Designing a minibinder against the Helcococcus protease Prp

The chosen site on Prp, a ribosomal-processing cysteine protease from Helcococcus, poses a problem of mixed chemistry. Exposed nonpolar side chains lie among acidic groups and beside an asparagine-bearing loop. A binder must cover the oily parts while supplying partners for any polar groups it takes out of water. Every structure and binding effect described here comes from computation, not experiment.

The target sequence: MIKVKIYTKKDIIKGFEITGHALYADPGNDIVCSAVTMLAVNTIDTFTDILMKEDDINYVFDNNLAKLLLKEDENIENNHDSQLILKKFELGIKSLVKHYGKFIRVDYMEV

The starting binder, 63 residues long: MSEAERRRHRRFLRSLRRALEVLGSSATPASAEFLLQFFARQHGMEPDPEARRIVAEALRRFQ

The binder's first helix faces the target's helical Asp45 and Asp49 and its strand residues Tyr59 and Phe61. A loop then passes target Asn63 and Asn64, and the second helix lies along the target from Asp30 to Asn42. Each design is made from, and compared with, the best so far, called the working design.

1. Leucine in place of Ala30 and glycine in place of Phe38, both in the binder's second helix, raise predicted affinity. Leu30 grazes target Asp30, where alanine made no steady contact. Gly38 gives up most of the ring's contact with target Met38, but binder Phe39 now packs there, so removing bulk may let the helix settle. Neither edit is tested alone here, and both enter the working design.

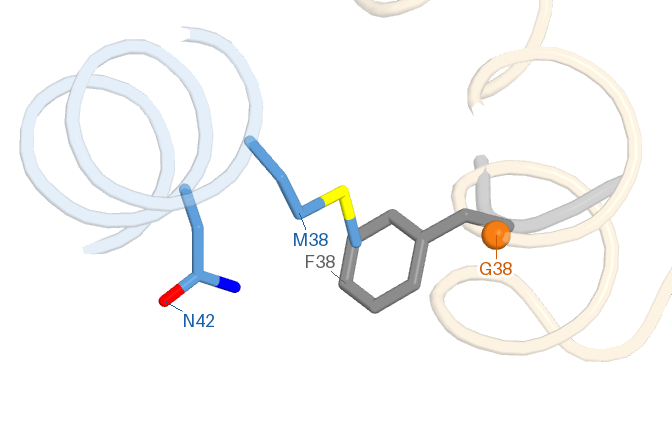
Glycine in place of binder Phe38 near target Met38 and Asn42, with the old side chain gray, the new residue orange and target residues blue. Dashes in these pictures mark polar contacts in a single prediction; the description keeps to bonds found in a majority of the models.

2. With arginine in place of Ser25 in the loop and histidine in place of Gly38, the modelled interaction gets much weaker. No reliable pose emerges. Ser25 had hydrogen-bonded to target Asn63 and Asn64, and Gly38 lay beside target Met38. Either larger side chain could crowd its site, and both are discarded.

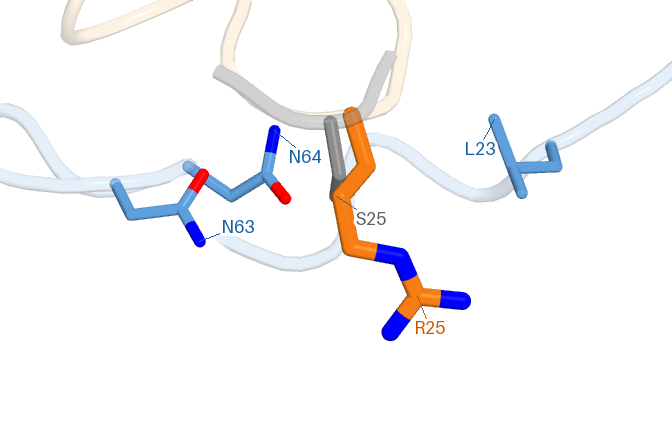
Arginine in place of binder Ser25, with target Leu23, Asn63 and Asn64.

3. Methionine in place of Arg18 in the first helix, with glutamate in place of Phe39 in the second, is predicted to diminish binding sharply. The binder's position becomes uncertain. Arg18 had packed against target Val41 and Phe61, formed a salt bridge with Asp45 and hydrogen-bonded to Tyr59; methionine can offer only the packing. Glutamate brings a charge to the nonpolar target Met38 and Val41, another plausible cost. Neither edit is kept.

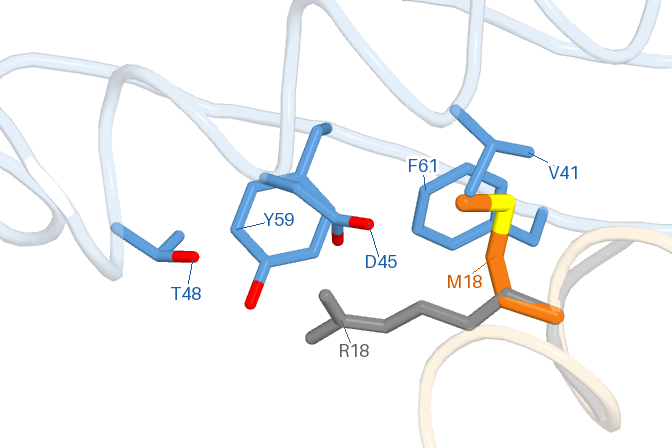
Methionine in place of binder Arg18, laid onto the earlier design's pose, with target Val41, Asp45, Tyr59 and Phe61.

4. Lysine in place of Arg11, in the first helix, leaves predicted affinity about the same. Lysine still rests against target Asp49 but loses the salt bridge, which suggests that this ion pair contributes little. The working design retains arginine.

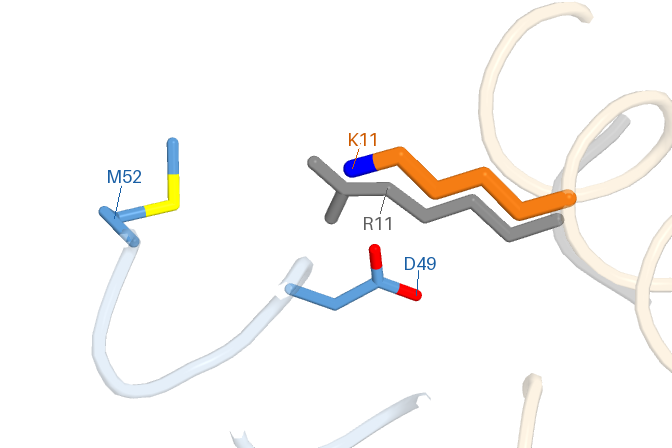
Lysine in place of binder Arg11, with target Asp49 and Met52.

5. Leucine in place of Phe39 is expected to help binding. The smaller side chain keeps contact with target Met38 and gives up Val41. Elsewhere, binder Leu30 packs against target Pro27 and Asp30, and binder Ser25 gains a hydrogen bond to target Asn63, although binder residues 18 and 21 each lose a contact. The benefit may come from a shift in how the binder sits. Leu39 is carried forward.

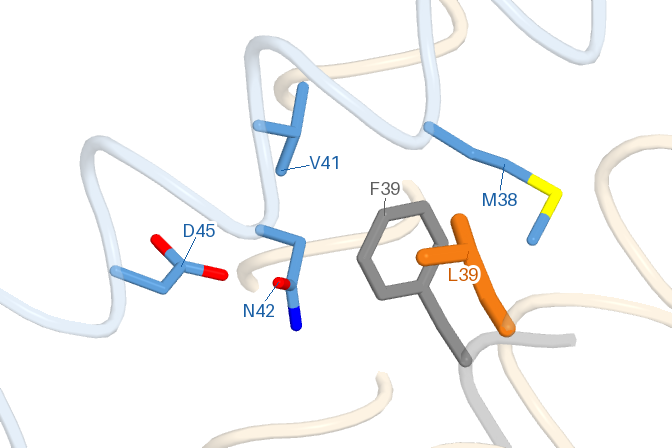
Leucine in place of binder Phe39, with target Met38, Val41 and Asn42.

6. This design has phenylalanine in place of Ser15, tyrosine in place of Arg18, histidine in place of Leu30 and tryptophan in place of Gln42. Predicted affinity is far lower, and the complex cannot be modelled with confidence. Rings replace both a hydrogen bond and a salt bridge to target Asp45, perhaps crowding an acid they cannot neutralize. Packing on target Pro27 and Asp30 and a hydrogen bond to target Asn42 are also at stake, so the cause is unresolved. All four edits are dropped.

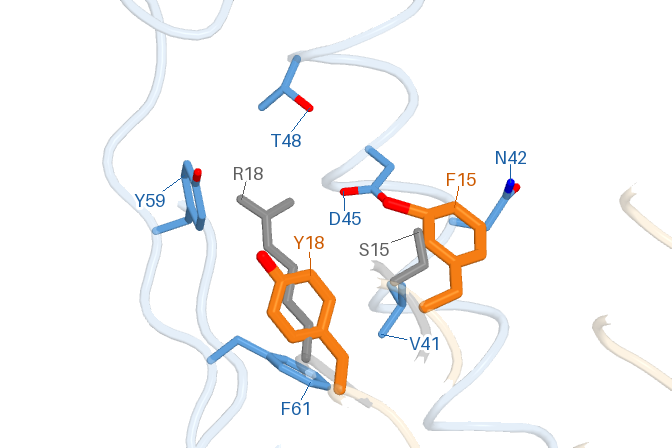
Tyrosine in place of binder Arg18 and phenylalanine in place of Ser15, with target Val41, Asp45, Tyr59 and Phe61.

7. Asparagine in place of Ala19, lysine in place of Glu21, glutamine in place of Val22 and methionine in place of Phe34 together greatly weaken the modelled interaction. No dependable pose is found. Val22 had nestled among target Thr37, Phe61, Leu65 and Ala66, a mostly nonpolar setting likely to suit glutamine poorly. Lysine would remove a like-charge pairing with target Asp62, but any benefit is hidden by the other edits. The working design stands.

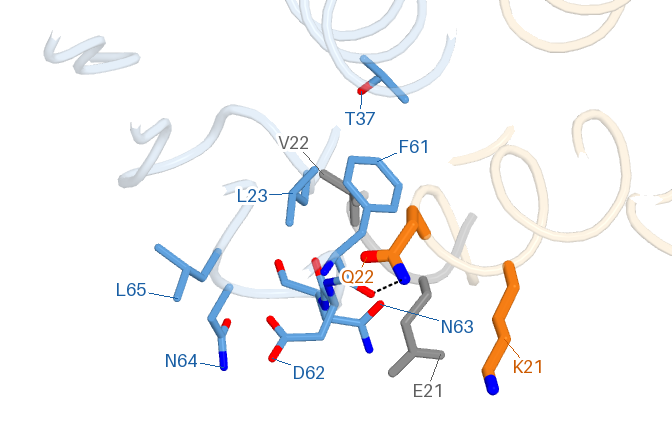
Glutamine in place of binder Val22 and lysine in place of Glu21, with target Thr37, Phe61, Asp62 and Leu65.

8. Lysine in place of Arg11, now with serine in place of Glu21, is expected to hurt binding. Serine removes the negative charge near target Asp62 but only skims that residue and its neighbours. Lys11 scarcely reaches target Asp49, and binder Ser25 loses a hydrogen bond to target Asn63. Since lysine alone was neutral in an earlier background, lost packing at position 21 is the likelier cause. Neither edit stays.

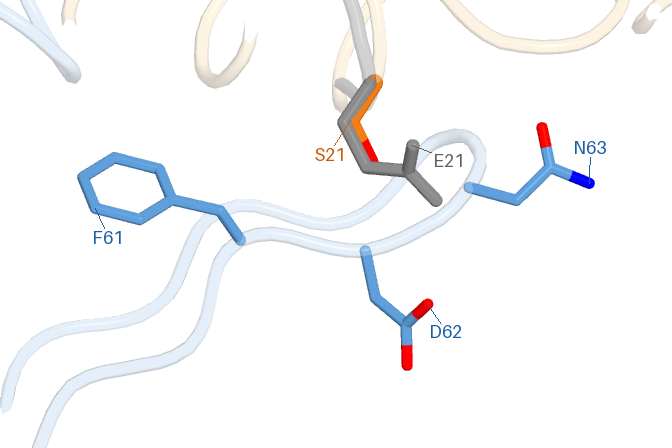
Serine in place of binder Glu21, with target Phe61, Asp62 and Asn63.

9. Alanine in place of Arg14, in the first helix, and aspartate in place of Ser25 make predicted affinity much lower. Arg14 had formed salt bridges with both target Asp45 and Asp49, whereas alanine makes no steady contact. Asp25 preserves most of serine's hydrogen bonding to target Asn63 and Asn64, so suspicion falls mainly on the missing arginine. The pair is set aside.

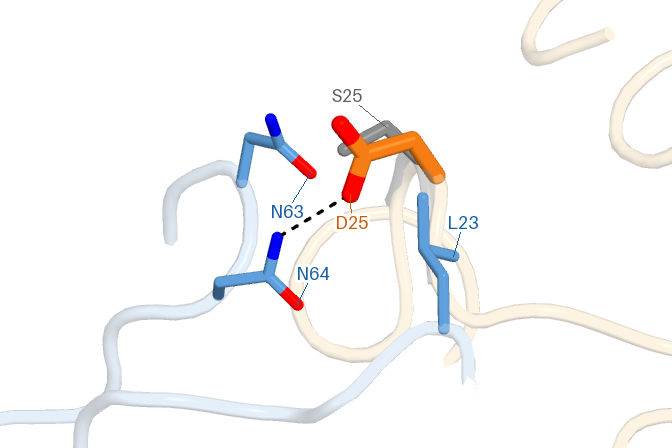
Aspartate in place of binder Ser25, with target Leu23, Asn63 and Asn64.

10. With lysine in place of Ser31 and leucine in place of Phe34, both in the second helix, the modelled interaction gets weaker. Lys31 gains a salt bridge to target Asp30, but that aspartate loses its hydrogen bond from binder Thr28 and its packing against binder residue 34. Binder Leu23 and Leu30 also lose packing, on target Cys33 and Pro27 respectively. The new ion pair apparently fails to repay these losses, and the edits are not kept.

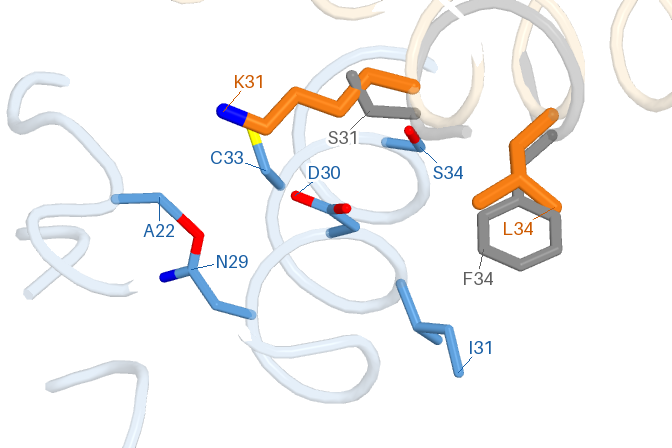
Lysine in place of binder Ser31 and leucine in place of Phe34, with target Asp30, Ile31, Cys33 and Ser34.

11. Leucine in place of Arg11 and threonine in place of Glu21 are predicted to boost binding. Leu11 hardly meets target Asp49, again suggesting that the salt bridge there is dispensable. Threonine removes the like charge beside target Asp62 while still packing against it, which serine did not manage. Binder Arg18 regains target Val41, though binder Leu39 slips from target Met38. Relieving repulsion without losing contact is a plausible explanation, and both edits join the working design.

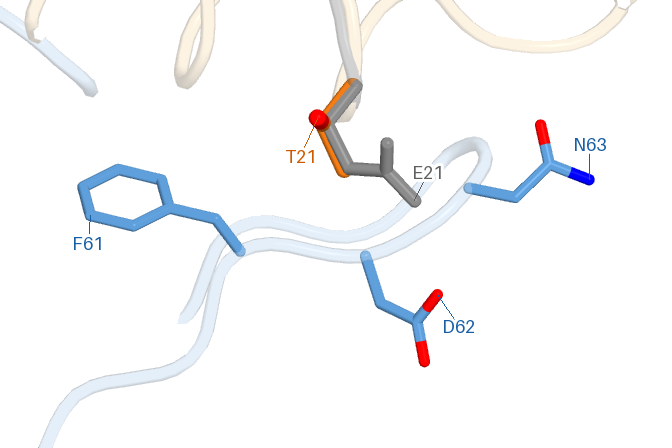
Threonine in place of binder Glu21, with target Phe61, Asp62 and Asn63.

12. This design has aspartate in place of Ser25, valine in place of Leu35, phenylalanine in place of Leu39 and asparagine in place of Gln42. The modelled interaction gets stronger. Asp25 hydrogen-bonds to target His21 and Asn63, giving up Asn64. Val35 trades target Thr37 for Ser34 while keeping Met38, and binder Leu23 takes up Thr37. Phe39 again covers target Met38 and Val41, while the shorter residue 42 loses its hydrogen bond to target Asn42. No single edit can be credited, and all four are carried forward. The return of Phe39 suggests that the preferred size there depends on its neighbours.

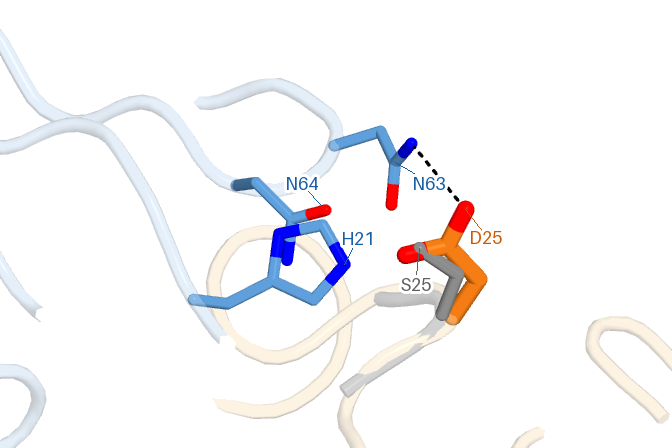
Aspartate in place of binder Ser25, with target His21, Asn63 and Asn64.

13. Alanine in place of Arg14, with tryptophan in place of Phe34, is expected to hurt binding badly. The salt bridges to target Asp45 and Asp49 vanish, as does binder Arg18's hydrogen bond to target Tyr59. Tryptophan, despite its size, keeps only target Ser34 and loses Asp30 and Ile31. Both designs lacking Arg14 fare very poorly, which implicates its charge, although each carries a second edit. The working design is unchanged.

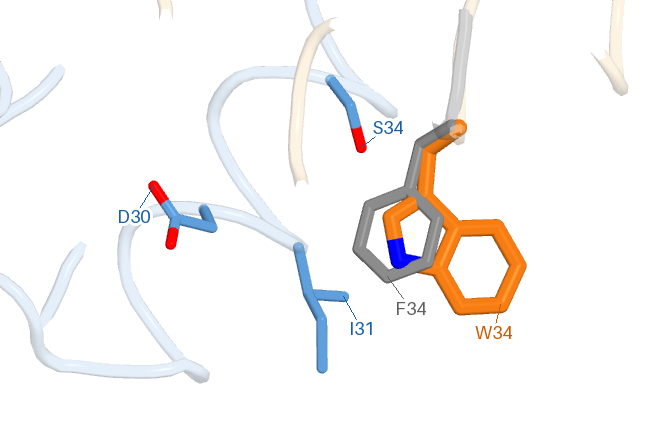
Tryptophan in place of binder Phe34, with target Asp30, Ile31 and Ser34.

14. With aspartate in place of Ser15 and isoleucine in place of Ala19, predicted affinity falls steeply. The modelled placement is too uncertain to read contacts from. Ser15 had hydrogen-bonded to target Asp45, which an aspartate would probably repel. Ala19 lightly touched target Thr37 and Val41, and there may be no room for a branched side chain. Both edits are rejected.

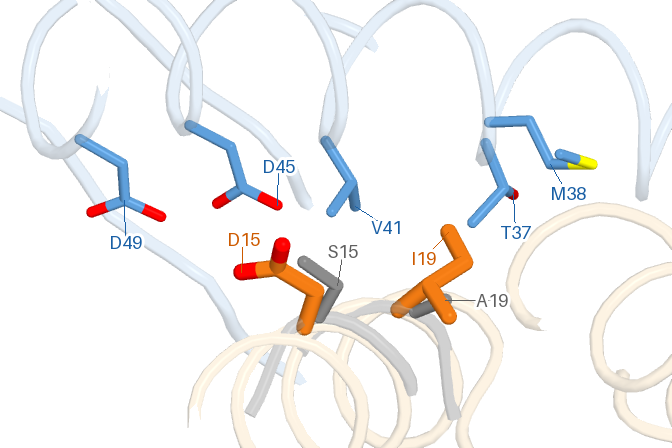
Aspartate in place of binder Ser15 and isoleucine in place of Ala19, laid onto the earlier design's pose, with target Thr37, Val41 and Asp45.

15. Phenylalanine in place of Gly38 is predicted to diminish binding. The restored ring packs against target Met38, but binder Ser31 loses target Asp30, and binder Phe34 loses target Asp30 and Ile31. This single edit supports the inference that bulk here props the second helix away from its other contacts. Glycine stays, even though it usually makes a helix less stable.

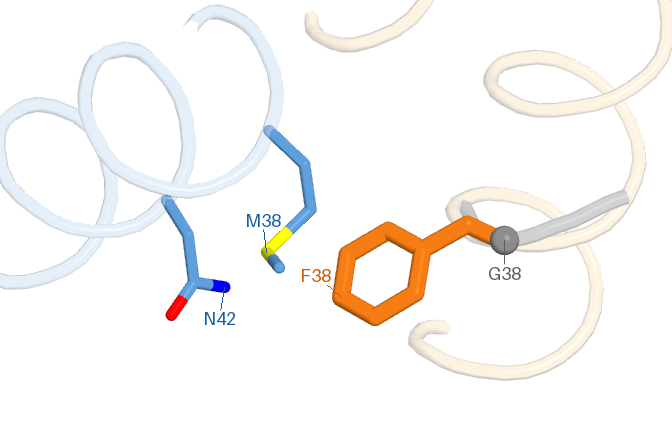
Phenylalanine in place of binder Gly38, with target Met38 and Asn42.

16. Tyrosine in place of Arg18 and methionine in place of Ala27, in the loop, make the modelled interaction much weaker. Tyrosine preserves the packing on target Val41 and Phe61 but loses the salt bridge to Asp45 and the hydrogen bond to Tyr59. Binder Ser31 and Phe34 also leave target Asp30. Residue 27 has no steady target contact in either form, so the loss of arginine's charged tip is the likelier cause. Neither edit is adopted.

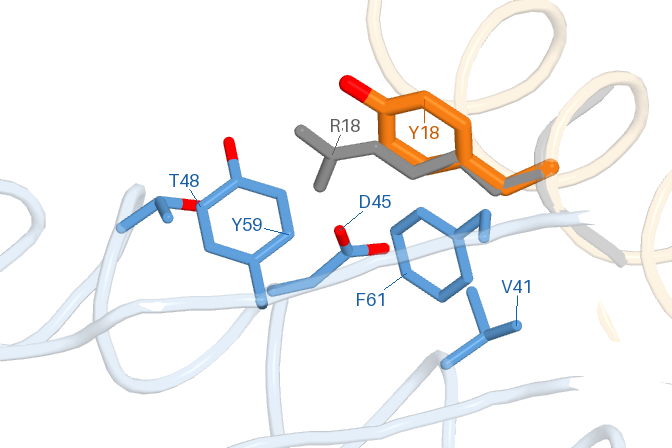
Tyrosine in place of binder Arg18, with target Val41, Asp45, Tyr59 and Phe61.

17. Phenylalanine in place of Ser15, paired with tyrosine in place of Arg18, gives a far lower predicted affinity. The binder finds no trustworthy pose. These two edits from design 6 thus suffice for a large loss, probably because they take two polar partners from target Asp45 and put bulky rings beside it. Ser15 and Arg18 are retained.

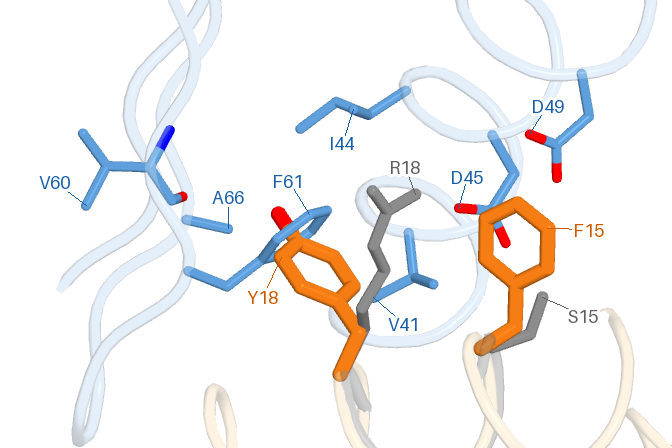
Tyrosine in place of binder Arg18 and phenylalanine in place of Ser15, laid onto the earlier design's pose, with target Val41, Asp45 and Phe61.

18. Threonine in place of Val22 and tyrosine in place of Phe39 are expected to hurt binding. Threonine has nearly valine's shape, yet it loses target Phe61 and Leu65 while picking up Ile18. Tyr39 adds hydrogen bonds to target Asn42 and the backbone of target Met38, but binder Ser31 and Phe34 lose their packing on target Asp30. A hydroxyl in the nonpolar pocket around residue 22 may cost more than the new bonds return. Both edits are discarded.

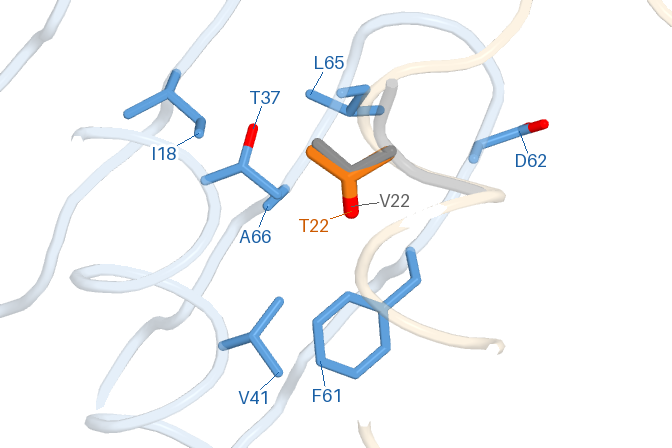
Threonine in place of binder Val22, with target Ile18, Thr37, Phe61, Leu65 and Ala66.

19. This design has tyrosine in place of Ser15, isoleucine in place of Arg18, arginine in place of Ser31 and lysine in place of Phe34. It is predicted to diminish binding severely, and no convincing complex forms in the model. Target Asp45 again loses two polar partners, while a flexible cation replaces the ring that lay across target Asp30, Ile31 and Ser34. Either change could be responsible, and none of the edits is kept.

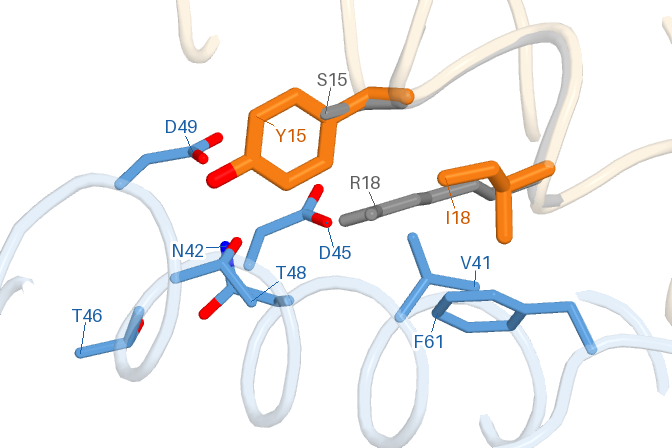
Isoleucine in place of binder Arg18 and tyrosine in place of Ser15, laid onto the earlier design's pose, with target Val41, Asp45, Asp49 and Phe61.

Design 12 is the best overall, with a confidently modelled interface and a predicted affinity far above that of the start. It differs from the starting binder at Leu11, Thr21, Asp25, Leu30, Val35, Gly38 and Asn42.

Its sequence: MSEAERRRHRLFLRSLRRALTVLGDSATPLSAEFVLQGFARNHGMEPDPEARRIVAEALRRFQ

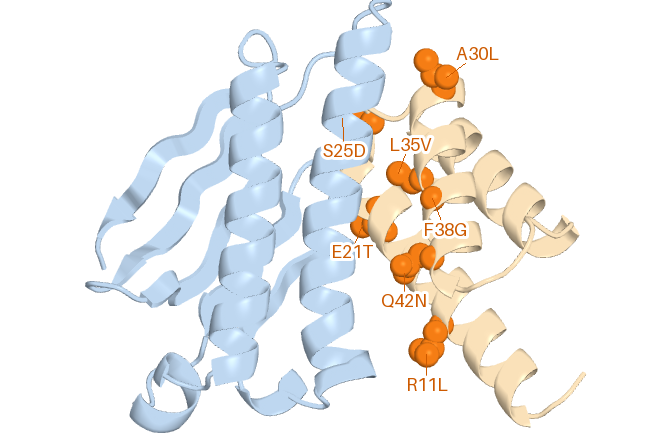
The whole final complex, with the target pale blue, the binder pale orange and the side chains that differ from the start as orange spheres.

Against this target, the predictions favor a first helix that satisfies the acidic patch. Binder Arg14 bridges target Asp45 and Asp49, Ser15 hydrogen-bonds to Asp45, and Arg18 combines a salt bridge to Asp45 with contacts on Val41, Tyr59 and Phe61. Every design that replaces one of these three fares much worse, though always with several edits at once. Binder position 11 needs no charge. Position 19 seems best left small, position 21 suits a neutral threonine beside target Asp62, and position 22 suits a nonpolar valine against target Phe61 and Leu65.

In the binder's loop, the predictions favor short hydrogen-bonding side chains at positions 25, 26 and 28, facing target His21, Asn63, Asn64 and Asp30. Along the second helix they favor phenylalanine at 34, nonpolar residues at 35 and 39 over target Met38, and glycine at 38. They argue against bulk at binder position 38, rings or an added acid beside target Asp45, polar groups at binder position 22, and new polar bonds bought at the expense of packing around target Asp30.